Tuning a minibinder against limonene-1,2-epoxide hydrolase

The target, limonene-1,2-epoxide hydrolase from Actinomycetes: MTPVPVESESANEELARRFLAAMGRLDVPALSDLLAEDATWWLAGDLPVSGFYDGKPAVIGDFLWSAAALFELGSLGFELHHLVSAADTVVAEYVGTGRGMISGTPYRNTYCTVFGCRDSKISSVREYLDTAHVGEVLYQPGNA

The starting binder, 86 residues long: SEEIEQVERLIELMERLIEVLEEGDEGDEEEIEEIKEEAEELKNEMPSSDSFIVPYFATVIVNNNDPEALKRALKQLKKALKELKQ

Backbone model:
């Protein structure tokens, strides 16, 4: 019995790598192509942007812009540190850096994101990070 | 082009929003709401564009009431317009 081929897991890891790269570039056509039509996004915590987004239109049309607008344009970057996969799941640990739009100050956060993969697409995203840091840097004015 | 015209409109909206927020007189919340509603309409009227410029900056307008943040965003938006015209 071969429940999950090695090539399938490598393909899922590549899918996650491509998705993170597209997120860092804000490459909407690439993100749309990588997401399943029924993809879901969940962001942990009690931030204004936290919660559940059901379907690609909500993920791109609501979540993406709400999250992207928290950062000065072009400032957000991701550095992938660790990637673990099993079956249809990929877990990525990475650092996000940028500059808060409201605060004008540096942002640096550690992320752990769980990707669900189906039919060579991302079917679910569960995003974990330091929400206290998000609140302080992305939702509060700076002393500028 | 249609994108250029929409970016020019966003610049006008952002400039007006900064002005209203900095004046602070009686808190013209109705005008602020109208500006943000127009920005939201612009975001939703560009479904065929592959550009992120309009939806990104429209969202900045809708989500921000800090004039200093908006001034930084405005500088970036004007730069984007210059690049679109090149």
């Amino acid at each position: 019995m071969t429940p999950v081929p090695v090539e399938s897991e490598s393909a899922n890891e590549e899918l996650a790598r491509r998705f993170l790269a597209a997120m860092g570039r804000l490459d909407v056509p690439a993100l749309s192509d990588l997401l399943a039509e029924d993809a879901t996004w969940w962001l942990a915590g009690d931030l204004p942007v936290s919660g559940f987004y059901d379907g690609k239109p909500a993920v791109i049309g609501d979540f993406l812009w709400s999250a992207a607008a928290l950062f000065e344009l072009g400032s957000l970057g991701f550095e992938l540190h660790h990637l673990v996969s099993a079956a249809d799941t990929v877990v990525a640990e990475y650092v996000g850096t940028g500059r808060g739009m409201i605060s004008g100050t540096p942002y640096r956060n550690t992320y752990c994101t769980v990707f669900g993969c189906r039919d060579s697409k991302i079917s679910s995203v569960r995003e974990y990070l330091d929400t206290a840091h998000v609140g302080e840097v992305l939702y509060q004015p700076g002393n500028a | 082009s249609e994108e250029i015209e929409q970016v020019e409109r966003l610049i006008e909206l952002m400039e007006r929003l900064i002005e209203v927020l900095e004046e602070g007189d009686e808190g013209d919340e109705e005008e602020i709401e109208e500006i943000k509603e127009e920005a939201e309409e612009l975001k939703n009227e560009m479904p065929s564009s592959d550009s992120f410029i309009v939806p990104y900056f429209a969202t900045v307008i809708v989500n921000n009431n800090d004039p200093e943040a908006l001034k930084r965003a405005l500088k970036q938006l004007k730069k984007a317009l210059k690049e679109l015209k090149q």

The site comprised a helical stretch of the target bearing Trp65, Ser66, Ala68 and Ala69, with nearby loops supplying the hydrophobic Leu26, Leu73, Met101 and Ile102. The binder faced it mainly with helices 3 and 4. All structures and outcomes here were computed, and none was measured at the bench. Each variant made swaps in the parent, the best binder design up to that point.

1. K43R+Y56M. Lys43 in helix 2 had touched target Trp65 and hydrogen-bonded to the target's Gly61 backbone. Tyr56 in helix 3 had nestled among target Trp65, Ala68, Ala69, Leu73 and Met101, bonding to the backbone of target Phe71 and Leu73. The pair was expected to hurt greatly. Both replacements kept some packing but lost the hydrogen bonds. Methionine, lacking a ring and hydroxyl, probably filled tyrosine's niche poorly.

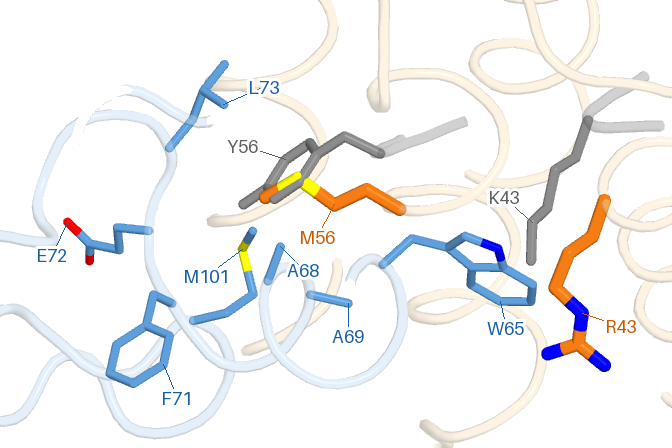
Y56M+K43R, with old side chains gray, new ones orange and target residues, including Trp65 and Leu73, blue. These views use one predicted model apiece and draw its polar contacts as dashes; the description keeps to bonds found in a majority of the models.

2. I53V+V60S. In helix 3, Ile53 had made no lasting contact, while Val60 had rested on target Ala69. This variant was expected to hurt badly. Val53 stayed clear, Ser60 only grazed that alanine, and binder Lys43 and Thr59 left target Trp65. A small polar side chain may have covered this nonpolar patch poorly.

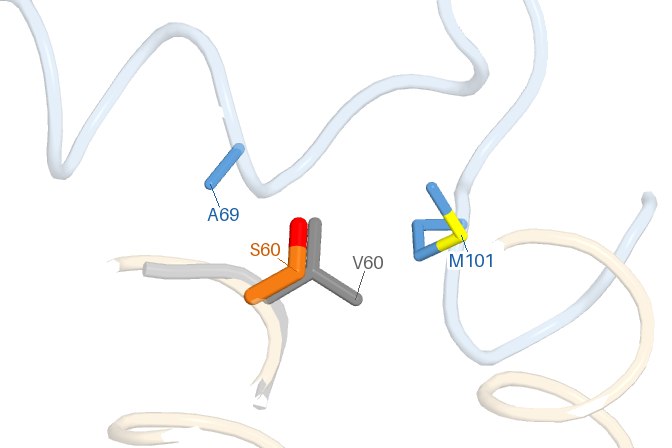
V60S beside target Ala69 and Met101.

3. V60Q+R72L. Val60 had touched target Ala69; Arg72 in helix 4 had formed a salt bridge with target Glu72 and bonded to the backbone of target Met101 and Ile102. The swaps were expected to hurt. Gln60 added a bond to the target's Ala69 backbone, Leu72 offered only packing, and binder Ala73 left target Met101. The gains apparently did not cover the losses.

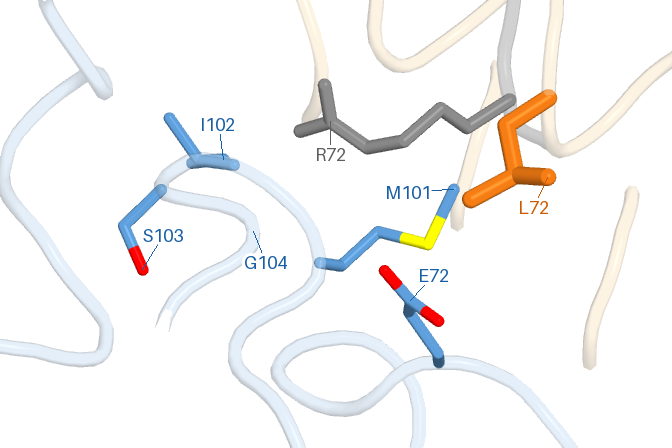
R72L near target Glu72, Met101 and Ile102.

4. F52P+N63Q. In helix 3, Phe52 had lain against target Leu26, Trp65 and Leu73, while Asn63 had no regular partner. Together the swaps were expected to help, and this variant became the parent. Pro52 retained target Leu26 and Trp65, and Gln63 packed against target Ser66 and bonded to its backbone. Glutamine's extra reach plausibly contributed, though neither swap was tested alone.

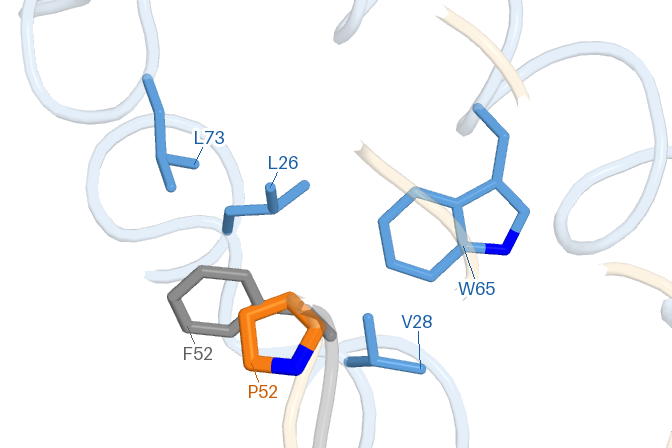
F52P among target Leu26, Trp65 and Leu73.

5. Y56V+V60W. Tyr56 had spanned the niche between target Trp65 and Leu73, with Val60 on target Ala69. The combination was expected to hurt severely. Trp60 reached target Met101 and Ile102, but Val56 kept only target Trp65 and Ala69, without backbone bonds. Extra bulk nearby seemingly could not replace the tyrosine.

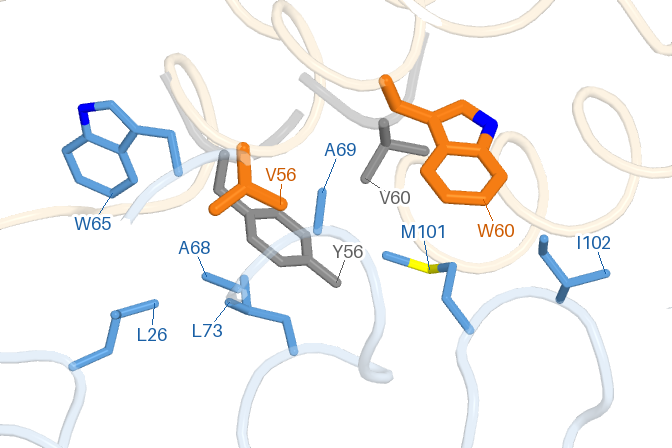
Y56V+V60W with target Trp65, Ala69, Leu73 and Met101.

6. F57V+R72H. Phe57 in helix 3 had leaned on target Leu73, and Arg72 had engaged target Glu72, Met101 and Ile102. These changes were expected to hurt. His72 hydrogen-bonded to the glutamate but lost the backbone bonds. Val57 made no steady contact, probably being too short to reach the leucine.

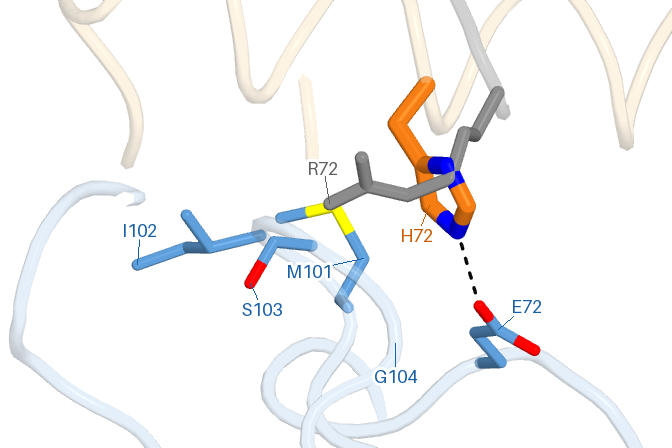
R72H beside target Glu72, Ile102 and Ser103.

7. K43I+N64F. Lys43 had contacted target Gly61 and Trp65, while the loop residue Asn64 had just brushed target Met101 and Ile102. The variant was expected to hurt. Phe64 settled against target Ala69, Leu70, Met101 and Ile102, but Ile43 disengaged. Losing lysine's contacts may have outweighed the added hydrophobic cover.

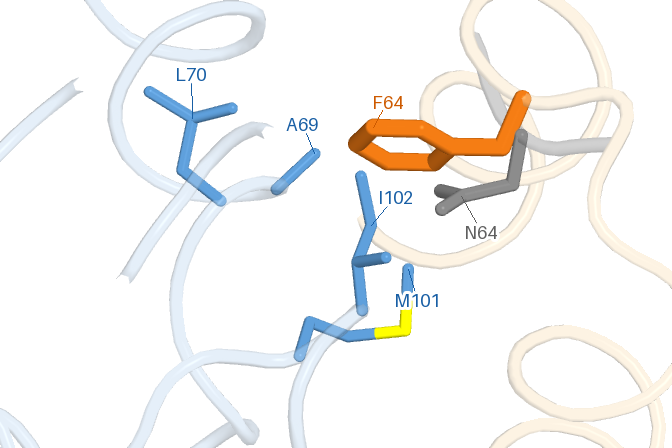
N64F with target Ala69, Leu70, Met101 and Ile102.

8. T59E+Q63K. In helix 3, Thr59 had sat on target Trp65 and Ala69, and Gln63 had bonded to the target's Ser66 backbone. Introducing these charges was expected to hurt. Both new residues hydrogen-bonded to that serine, though the backbone bond disappeared. Partly burying charged groups costs hydration, which the new bonds perhaps failed to repay.

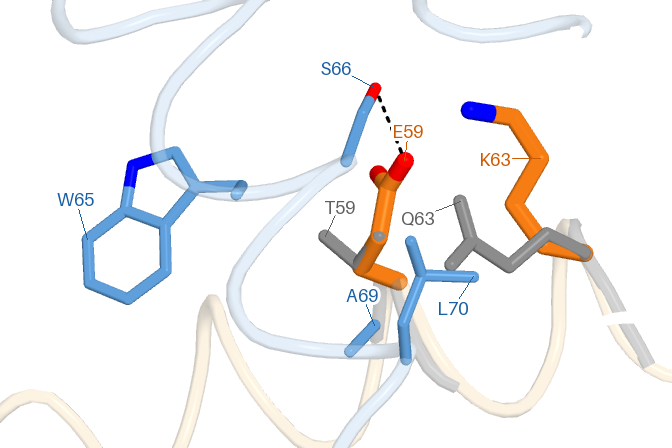
T59E+Q63K near target Trp65, Ser66 and Ala69.

9. S48F+D50P. In the loop before helix 3, Ser48 had made no steady contact and Asp50 had touched target Pro29. This pair was expected to help and was carried into the new parent. Phe48 reached target Val28, Lys56 and Ile60, Pro50 kept the proline contact, and binder Pro47 gained a backbone hydrogen bond to target Trp65. The ring covered fresh surface, and proline may have steadied the loop.

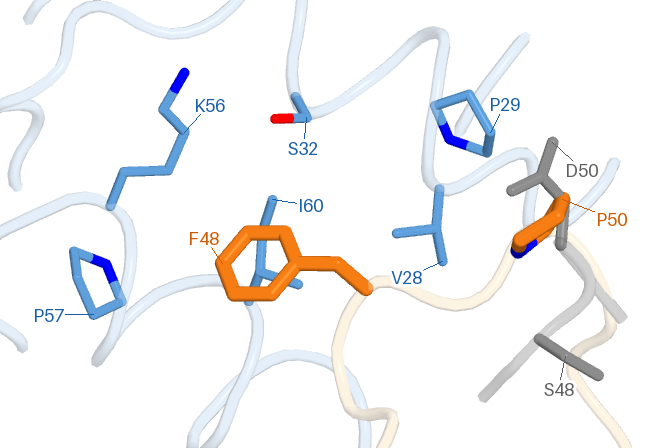
S48F+D50P near target Val28, Pro29 and Ile60, with the old binder laid onto the new pose.

10. P55V+Y56A. Pro55 in helix 3 had rested against target Trp65, beside Tyr56 with its broad packing and backbone bonds. The swaps were expected to hurt greatly. The binder could no longer be placed reliably on the target, leaving no contacts to interpret. Removing the tyrosine was a plausible cause, in line with its earlier replacements.

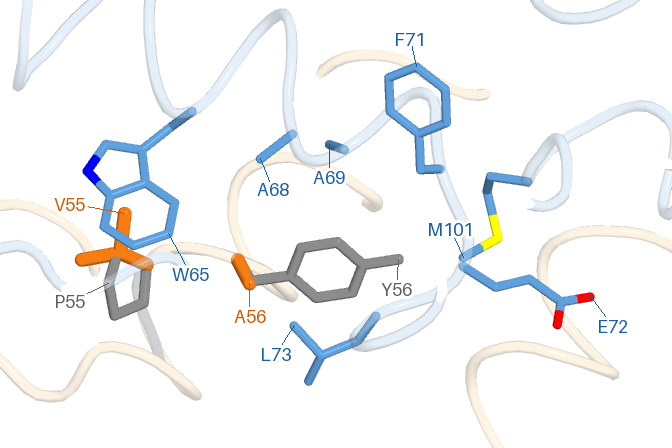
P55V+Y56A laid onto the parent's pose, near target Trp65, Ala69 and Leu73.

11. P55N+A73Y. Pro55 had touched target Trp65, and Ala73 in helix 4 had touched target Met101. Changing both was expected to hurt a great deal. Those contacts survived and Tyr73 bonded to the target's Ala69 backbone, but binder Tyr56 lost its bond to target Leu73, and binder Pro47 and Pro50 lost their contacts. The larger residue at 73 may have shifted the fit.

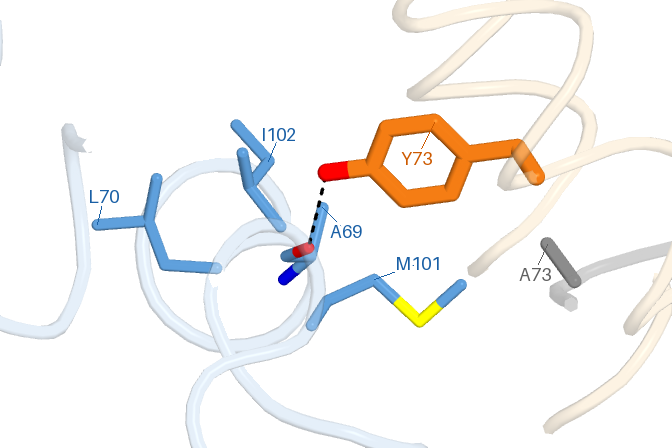
A73Y beside target Ala69 and Met101.

12. F57V+D66M. Phe57 had met target Leu73, while Asp66, in the loop before helix 4, had skimmed target Ile102 and Pro141. This variant was expected to hurt badly. Met66 lay against the proline, but Val57 again fell short, and binder Asn64 left target Ile102. Lost packing probably contributed, though it hardly explained the size of the setback.

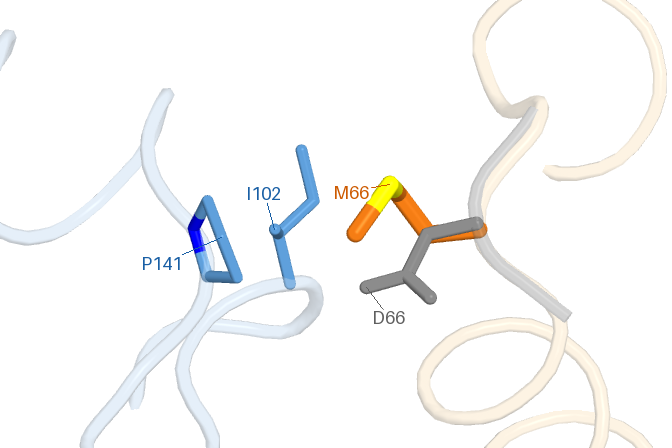
D66M near target Ile102 and Pro141.

13. K43R+F57L. Lys43 had bonded to the target's Gly61 backbone, and Phe57 had contacted target Leu73. Although conservative, the swaps were expected to hurt. Arg43 traded the bond for packing against target Trp65, and Leu57 had no steady partner. Preserving charge or hydrophobicity apparently did not preserve the geometry.

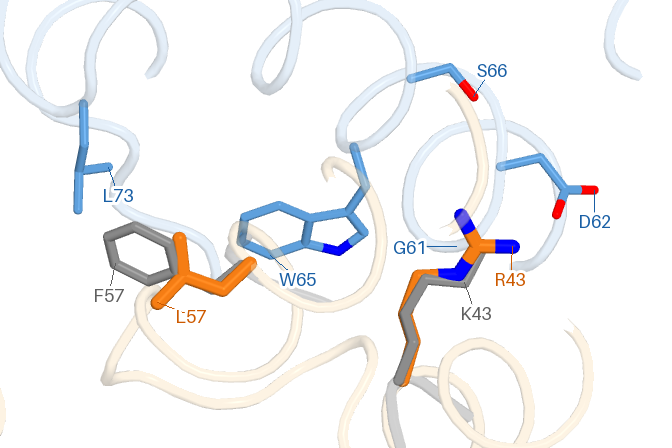
K43R+F57L with target Gly61, Trp65 and Leu73.

14. F48Y+R72D. Phe48 had covered target Val28, Lys56 and Ile60, and Arg72 had bonded to the backbone of target Met101 and Ile102. The pair was expected to make little difference, so the parent stayed. Tyr48 kept only target Ile60, and Asp72 disengaged. Arginine's bonds may have been dispensable here, or offset by new packing of binder Pro52 and Val60 against target Leu73 and Met101, respectively.

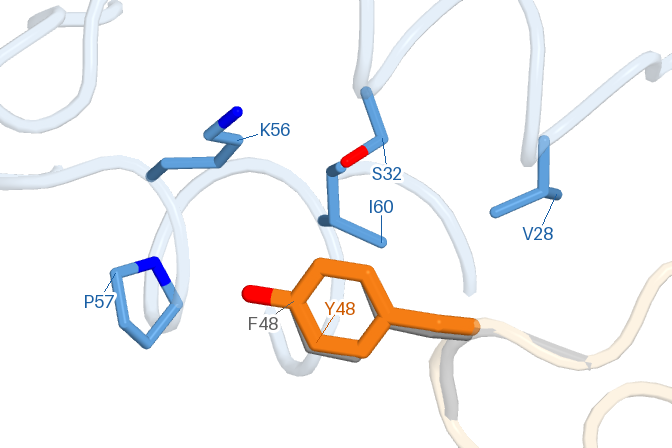
F48Y among target Val28, Lys56 and Ile60.

15. K43R+A69R. Lys43 had bonded to target Gly61, and Ala69 in binder helix 4 had touched target Ile102. Adding the arginines was expected to hurt. Arg69 gained bonds to the backbone of target Tyr139 and Gln140, but Arg43 again lacked lysine's bond, and binder Phe57 left target Leu73. New bonds at the edge seemingly did not make up for such losses.

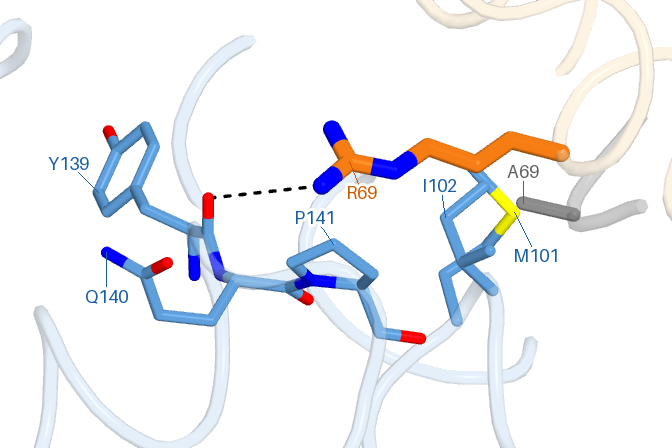
A69R near target Ile102, Tyr139 and Gln140.

16. T59Y+R72H. Thr59 had lain on target Trp65 and Ala69, and Arg72 had held the backbone of target Met101 and Ile102. The result was expected to hurt severely. Tyr59 bonded to the target's Gly61 backbone and His72 to target Glu72, but neither Tyr59 nor binder Val60 packed against target Ala69. Tyrosine was possibly too bulky for threonine's place.

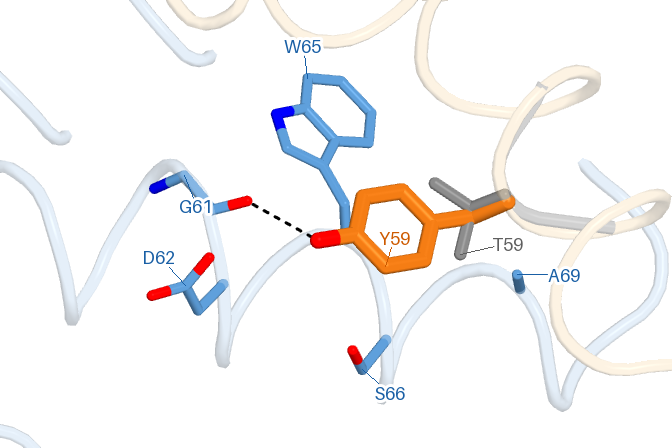
T59Y beside target Gly61, Trp65 and Ala69.

17. P50I+R72F. Pro50 had touched target Pro29, while Arg72 had bonded to target Met101 and Ile102. These swaps were expected to hurt. Ile50 scarcely reached the proline, and Phe72 simply leaned on the methionine. Binder Tyr56, Phe57 and Val60 each lost some packing, suggesting that helix 3 sat less snugly.

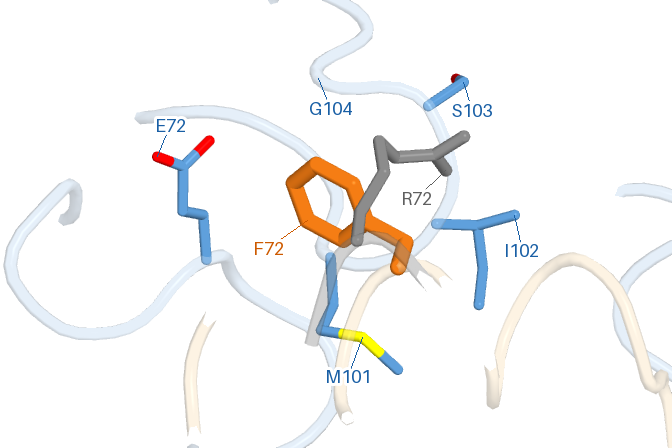
R72F with target Glu72, Met101 and Ile102.

18. Q63V+A73L. Gln63 had bonded to target Ser66, and Ala73 had met target Met101. Together the changes were expected to hurt greatly. Val63 lost the serine; Leu73 kept the methionine, but binder Tyr56, Phe57 and Val60 lost packing. The missing hydrogen bond and crowding at 73 were both plausible causes.

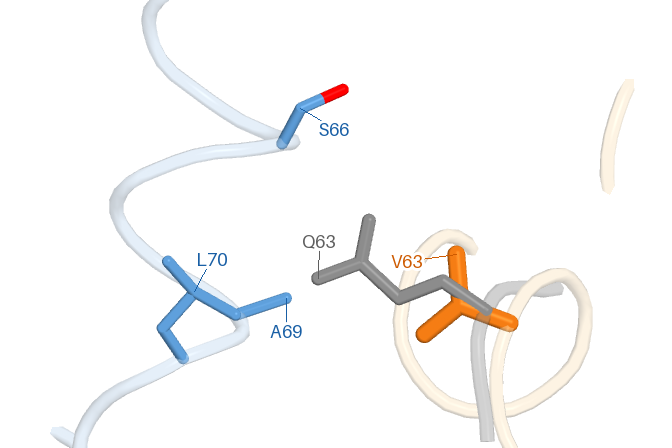
Q63V near target Ser66, Ala69 and Leu70.

19. P47A+D66Y. In the binder's loops, Pro47 had made a backbone hydrogen bond to target Trp65, and Asp66 had grazed target Ile102 and Pro141. This variant was expected to help and became the parent. Ala47 kept the bond, Tyr66 packed against the isoleucine and proline, and binder Lys43 gained a salt bridge with target Asp62. A ring likely suited that nonpolar patch better than a carboxylate, although either swap could have contributed.

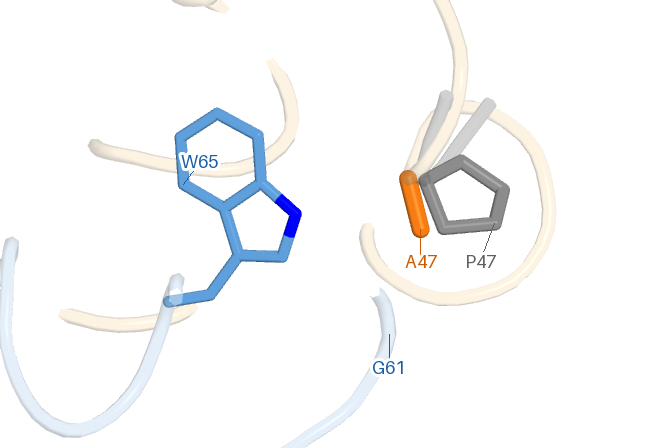
P47A beside target Gly61 and Trp65.

The best design overall carried P47A+S48F+D50P+F52P+N63Q+D66Y: SEEIEQVERLIELMERLIEVLEEGDEGDEEEIEEIKEEAEELKNEMAFSPSPIVPYFATVIVQNNYPEALKRALKQLKKALKELKQ

Relative to the start, these swaps together were expected to help greatly, and the interface was predicted with confidence.

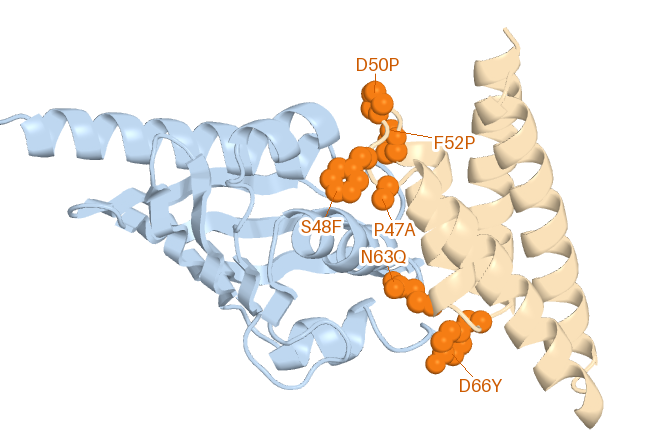
The final complex, with the target pale blue, the binder pale orange and side chains that differ from the start as orange spheres.

The predictions favored a binder whose helix 3 fitted closely over target Trp65, Ala69 and Leu73. On the binder, that meant Tyr56 for ring packing and backbone hydrogen bonds, Phe57 for hydrophobic reach, and compact residues at Pro52, Pro55, Thr59 and Val60. Around this core they favored binder Gln63 bonding to target Ser66, binder Lys43 pairing with target Gly61 and Asp62, and a small binder Ala73 against target Met101. Aromatic loop residues extended the final interface, with binder Phe48 on target Pro57 and Ile60, and binder Tyr66 on target Ile102 and Pro141.

The predictions disfavored variants that shrank binder Tyr56 or Phe57, replaced its Lys43 or Val60, enlarged its Thr59 or Ala73, or gave up the backbone bond made by its Gln63, even when new contacts appeared. The case for binder Arg72 was weaker, since one variant lost it at no apparent cost. Because swaps always came in pairs, each preference at a single position remained an inference.